# A minibinder against a VOC family protein from Stappiaceae

The binder covers several strands of its target, a VOC family protein from Stappiaceae, along with a neighbouring loop rich in aromatic and charged residues. Every structure and every effect on binding described here comes from computation, not measurement.

Target sequence: MTSAIRLRLDTLEIPVSDLQTSRNWYQTVFGVRTSSSDENHCQMAAEENDGPGVKFLLVQTESGQSLGFKNSSTDVDHSFADMEVDDLDGFYAALKDKGIKVPDLEEPKYDWAPKGFALQDPDGNRFGIFSFRKD

Starting binder, 90 residues: MSLVKLIRPRASFPANPNDPQLLNHIYETPSGQRFVLMLEWNPKTDEVKAKVSDADTGELVAESVTRPADEAKELIEELVKVMEEYVLSQ

The two are predicted to dock like this:
Amino acid sequence: MTSAIRLRLDTLEIPVSDLQTSRNWYQTVFGVRTSSSDENHCQMAAEENDGPGVKFLLVQTESGQSLGFKNSSTDVDHSFADMEVDDLDGFYAALKDKGIKVPDLEEPKYDWAPKGFALQDPDGNRFGIFSFRKD
Amino acid sequence: MSLVKLIRPRASFPANPNDPQLLNHIYETPSGQRFVLMLEWNPKTDEVKAKVSDADTGELVAESVTRPADEAKELIEELVKVMEEYVLSQ
Repeated sequence: MTSAIRLRLDTLEIPVSDLQTSRNWYQTVFGVRTSSSDENHCQMAAEENDGPGVKFLLVQTESGQSLGFKNSSTDVDHSFADMEVDDLDGFYAALKDKGIKVPDLEEPKYDWAPKGFALQDPDGNRFGIFSFRKD
Repeated sequence: MSLVKLIRPRASFPANPNDPQLLNHIYETPSGQRFVLMLEWNPKTDEVKAKVSDADTGELVAESVTRPADEAKELIEELVKVMEEYVLSQ
């Protein structure tokens, strides 16, 4: 039996200026918990014992660094990661209830278009959050 | 029964909702051959364009002209037929 090389995204390394502030934000927003930490690093995961899901490694560094980029050819600001969520409206409502700063969430003009919003952590690290219609 | 199925709808979501959005839908045949349908929607002009690539080789299979966004479903259906013709031609 032939095996193929397979890669799985294990850990997103996130530059942060204040570990405690960002630990609280990631816990509030994504429901992840600290699985290990030291003075400059905080690993967070949703599952007990880190599990196979994507983990966040918060890395304390100097302020002014963030993930995401501007496309110099189009002037479009891109998130560094896009995440699909099963219940977008519920996720969005929960963030607003918890006082997390989020942009307005609008219904897409077309039923083939995803619904979503851009989400920024305290340092401006940018995620795209989206869902498609189920039916 | 279609020769290709959409197995993973995917999107890139820009920080500014008026900037172009990219959909990168993955289609698969029964034998596991995969295609990427990349559709770009520009909310400012309300137009779409799309292309299909072989997901394993990166080879361009088909590319559309720019069309009004309200024709996007028809364009996707046309490109699915192109995927099927490509599979049958091999």

Mutations are always in the binder. Each variant is built on the running best and compared with it.

## The binder's first strands and loop

Binder F13 lies against target P114 through F117 and F130, with a backbone hydrogen bond to target D82. Binder P14 grazes target D77, and binder K73 pairs with target D111. What do F13Y, P14M and K73M do together?

The variant ranks worse and is dropped. It has no reliable pose, so the cause is uncertain: the added hydroxyl may suit a nonpolar site poorly, or the lost proline or salt bridge may matter.

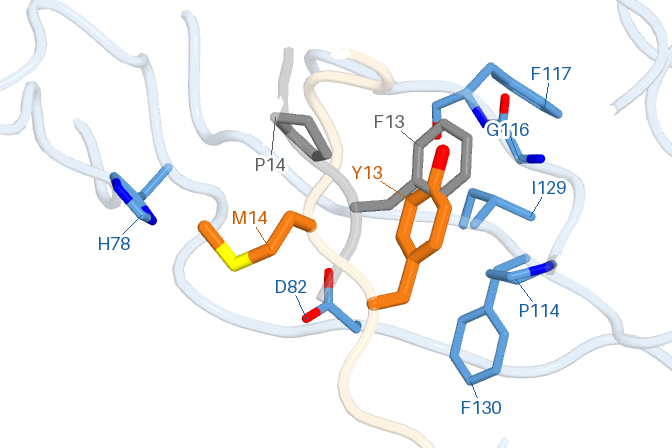
F13Y and P14M near target D82, F117 and F130, with old side chains gray, new ones orange and target residues blue. Dashes in these pictures mark polar contacts in a single prediction; the description keeps to bonds found in a majority of the models.

What about F13W and P14Y with A15I, where the alanine makes a backbone hydrogen bond to target D77?

Computed binding goes down, and the starting design stays. The placement is again uncertain. Both larger aromatics at position 13 may crowd the site, but both variants also remove P14.

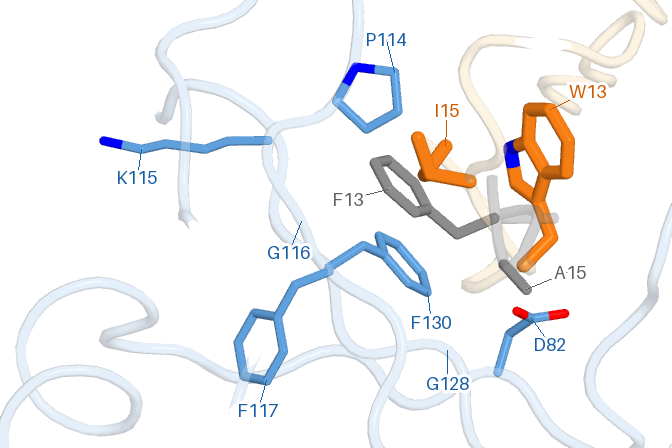
F13W and A15I, laid onto the earlier design's pose, near target D82, F117 and F130.

Binder L23 rests on target P114 and F132, while binder R10 and D70 only brush target F132 and Y110, respectively. How do R10Q, L23A and D70N fare?

They rank far worse and are discarded. No trustworthy pose emerges, though alanine plausibly leaves a gap where leucine covered the two rings.

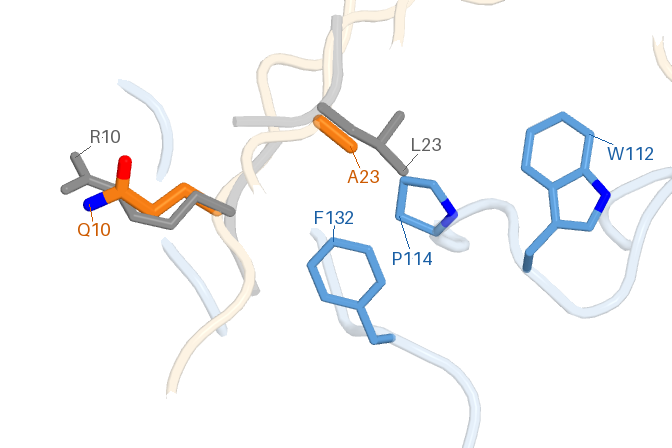
L23A and R10Q near target W112, P114 and F132.

Suppose F13I replaces the ring beside target F117 and F130, along with P9K against target F132 and N18G, which has no lasting contact. What follows?

This variant is superior by the score and becomes the running best. Binder I13 keeps target D82, F117 and F130, reaches G128 and adds a backbone hydrogen bond to S79. Binder K9 still meets target F132, and binder N16 now hydrogen-bonds to target D77. A smaller, branched side chain may let the loop settle closer, although no mutation is isolated.

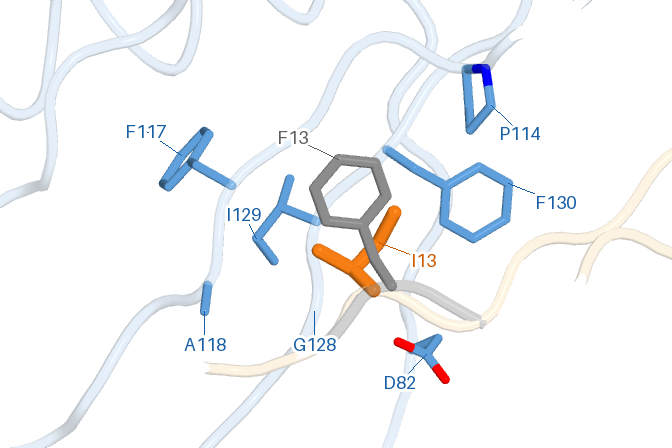
F13I near target D82, F117, G128 and F130.

Binder A15 touches only target D77, and binder L39 leans on target W112. What is the effect of A15M with L39I?

Computed binding goes up, and both are carried forward. Binder M15 keeps the backbone bond and extends across target H78, S79, A118, Q120 and R126. Since I39 loses its contact, the likelier explanation is that flexible methionine fills space alanine left empty.

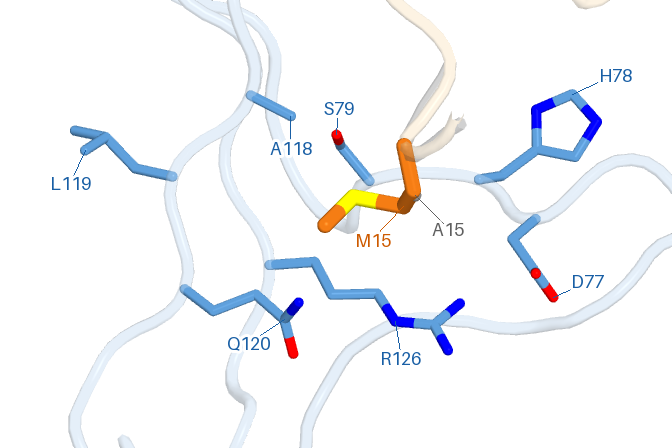
A15M near target D77, H78, S79, A118, Q120 and R126.

## The face toward the target's aromatic loop

Binder W41 sits against target Y110 and W112, binder D70 touches target Y110, and binder D54 has no partner. Where do W41Y, D54S and D70E lead?

The set is predicted to be neutral and is not kept. Tyrosine reaches the same rings as tryptophan, suggesting that either can serve, while E70 only skims target Y110.

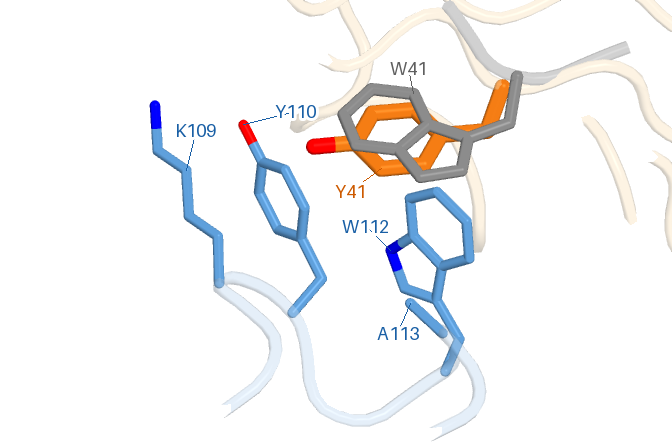
W41Y near target K109, Y110, W112 and A113.

Binder A11 nestles among target P114, F130 and F132, and binder L23 now meets target W112 and P114. How does the target respond to A11L and L23M?

The variant is far inferior by the score and is rejected. Both residues keep their partners, so the contacts do not explain the drop. One possibility is that leucine is too bulky for a space alanine already fills.

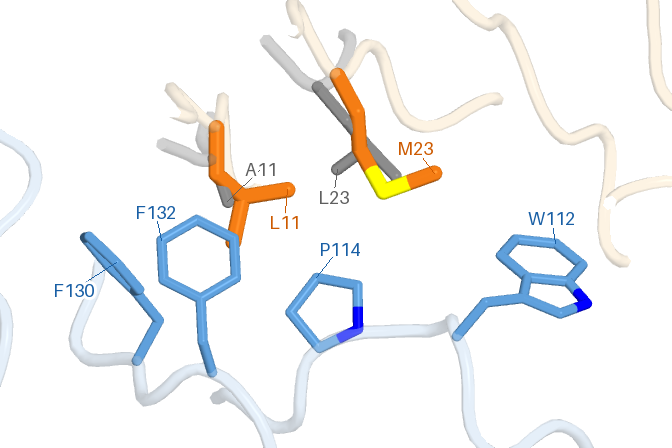
A11L and L23M near target W112, P114, F130 and F132.

What if that same leucine changes through L23I, with S53F and A62Q at strand positions that lack target contacts?

The ranking holds about level, and the running best stays. Binder I23 adds target F132 to its partners, but an extra contact need not improve the prediction.

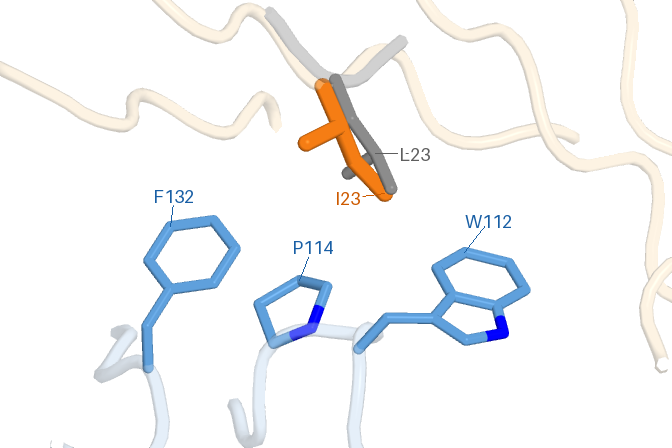
L23I near target W112, P114 and F132.

Binder I39 and E40 make no steady contact, whereas binder D70 lies on target Y110. What comes of I39L, E40N and D70E?

Computed binding is essentially unchanged, and none is retained. Binder L39 regains target W112, and E70 stays on target Y110. That leucine contact appears dispensable, which supports crediting A15M for the earlier gain.

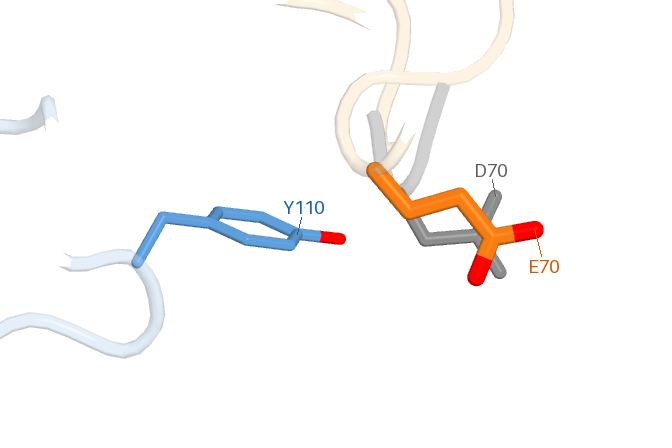
D70E beside target Y110.

Binder Q21 just grazes target P114. What happens when Q21I joins L23I and W41Y, whose original residues both touch target W112?

The combination ranks better and becomes the running best. Binder I21 settles on target P114, I23 spans target W112, P114 and F132, and Y41 covers target Y110, W112 and A113. L23I and W41Y each appeared in neutral variants, so the gain may come from the new nonpolar cover over the proline, or from all three together.

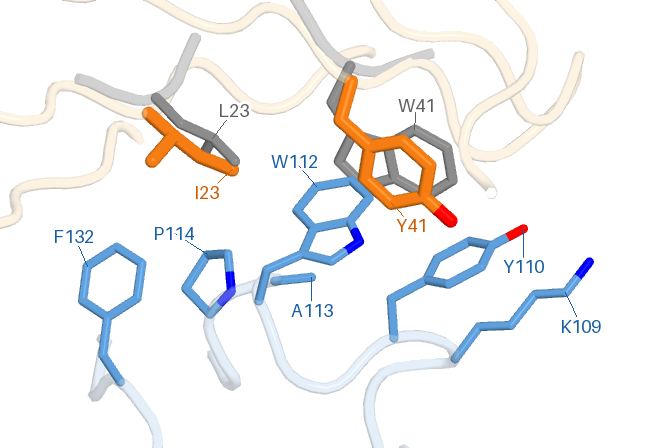
W41Y and L23I near target Y110, W112, P114 and F132.

## The first strand and the rim of the interface

Neither binder I7, in the first strand, nor binder A62, in the fifth, has a steady target partner. What do I7V and A62Q bring?

They are predicted to be neutral and are left behind. The replacements make no lasting contact either, which probably explains why.

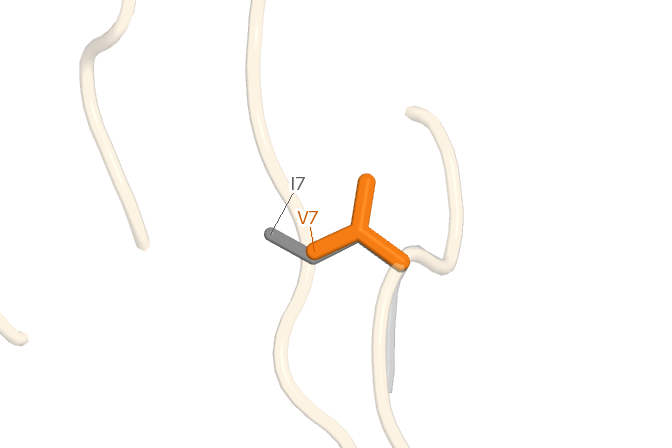
I7V, with no target residue close enough to be drawn.

How about M1H at the binder's terminus, E47I in a strand and E84D in its helix, all at positions without target contacts?

The variant ranks about the same and is not adopted. No new partners appear, so these surface changes seem to matter little to the interface.

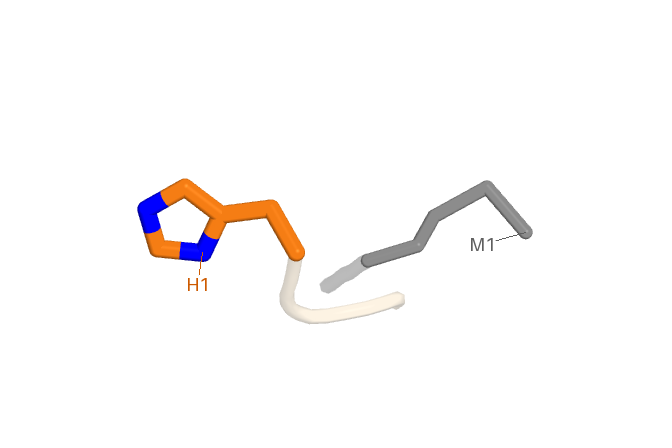
M1H, with no target residue near enough to show.

Binder D46 forms a salt bridge with target K109 and a hydrogen bond with target Y110. Binder Y41 also touches that tyrosine, and binder R10 brushes target F130 and F132. What results from R10L, Y41W and D46Q?

The set is predicted to be deleterious and is dropped. Binder Q46 keeps the hydrogen bond but loses the salt bridge, W41 misses target Y110, and I21 leaves target P114. Since tryptophan served at position 41 earlier, the lost charge is a reasonable suspect.

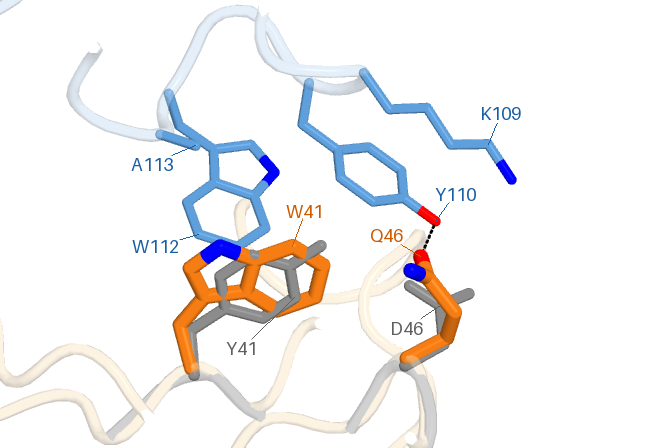
Y41W and D46Q near target K109, Y110, W112 and A113.

Binder K9 lies on target F132, next to A11 in its niche among target P114, F130 and F132. How do K9I and A11M compare?

Computed binding falls sharply, so the running best stands. Binder I9 adds target P114, but binder M11 and I23 lose target F132, and binder I21 loses target P114. Both enlargements of A11 accompany large drops, suggesting that bulk here disturbs the surrounding fit, though neither is tested alone.

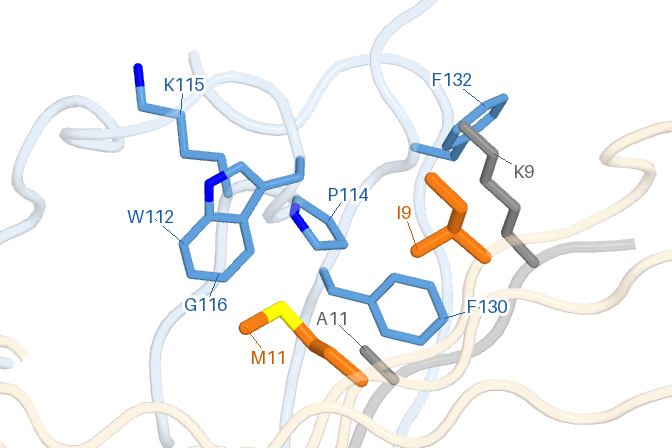
A11M and K9I near target P114, F130 and F132.

In the running best, binder R8 pairs with target E84, binder R10 skims target F130 and F132, and binder D19 touches target V76. What do R8K, R10G and D19H change?

The variant is inferior by the score and is set aside. Binder H19 still touches target V76, but K8 loses the salt bridge, perhaps because lysine is shorter. Glycine may also loosen the strand.

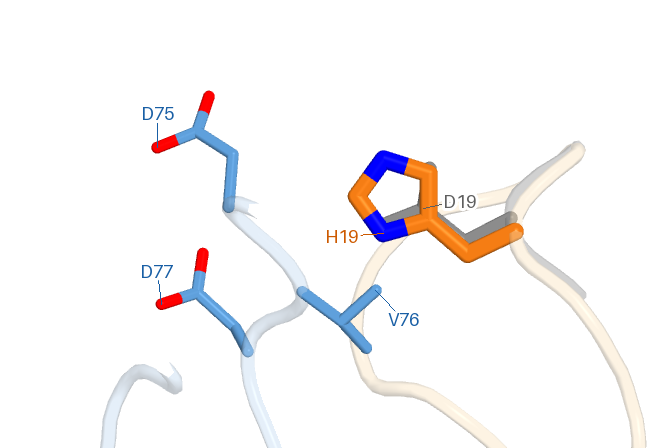
D19H near target D75, V76 and D77.

Binder Y41 and A69 both contact target Y110 and W112. What is the outcome of Y41F with A69R?

The pair ranks worse and is not kept. Binder R69 hydrogen-bonds to target Y110, but F41 retains only target W112, and binder D46 loses target K109 and Y110. The long arginine or the missing hydroxyl may upset this polar cluster.

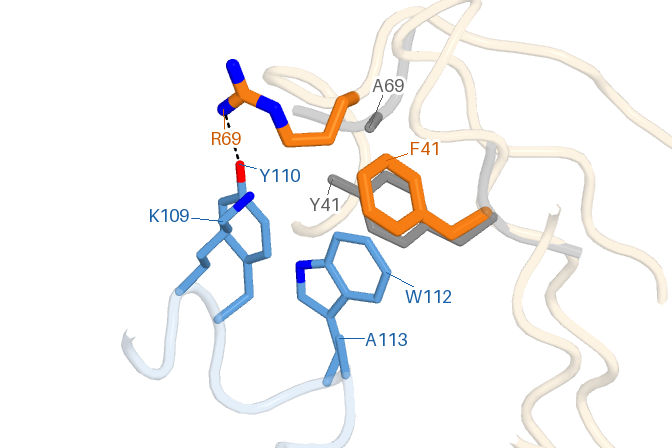
Y41F and A69R near target K109, Y110, W112 and A113.

## What the target wants

The best design carries P9K, F13I, A15M, N18G, Q21I, L23I, L39I and W41Y. It ranks far better than the start, and its interface is predicted with confidence.

Final binder: MSLVKLIRKRASIPMNPGDPILINHIYETPSGQRFVLMIEYNPKTDEVKAKVSDADTGELVAESVTRPADEAKELIEELVKVMEEYVLSQ

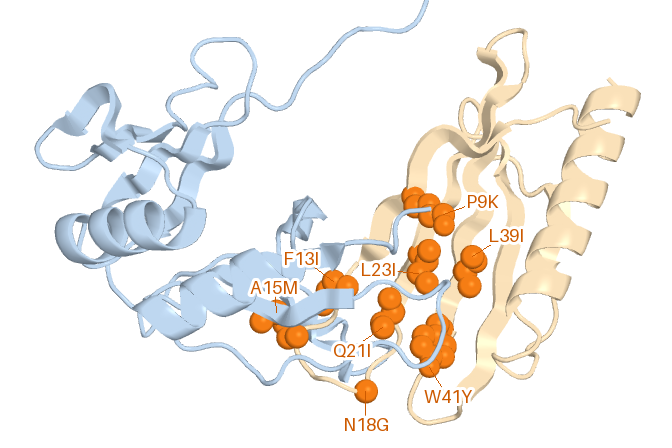
The final complex, with the target pale blue, the binder pale orange and the side chains that differ from the start as orange spheres.

Along the target's strands, the predictions favor a small alanine at binder position 11, a branched aliphatic at 13 against target F117 and F130, and a long, flexible methionine at 15. Backbone hydrogen bonds to target D77 and D82 accompany this packing.

Around target Y110, W112 and P114, they favor isoleucine at binder position 21, isoleucine or leucine at 23, and tyrosine or tryptophan at 41. They also favor keeping the salt bridges from binder R8, D46 and K73 to target E84, K109 and D111, respectively.

The changes to avoid, all inferred from combined mutations, are bulk at binder position 11, larger aromatics at 13, alanine at 23, phenylalanine at 41 together with arginine at 69, and loss of those charge pairs.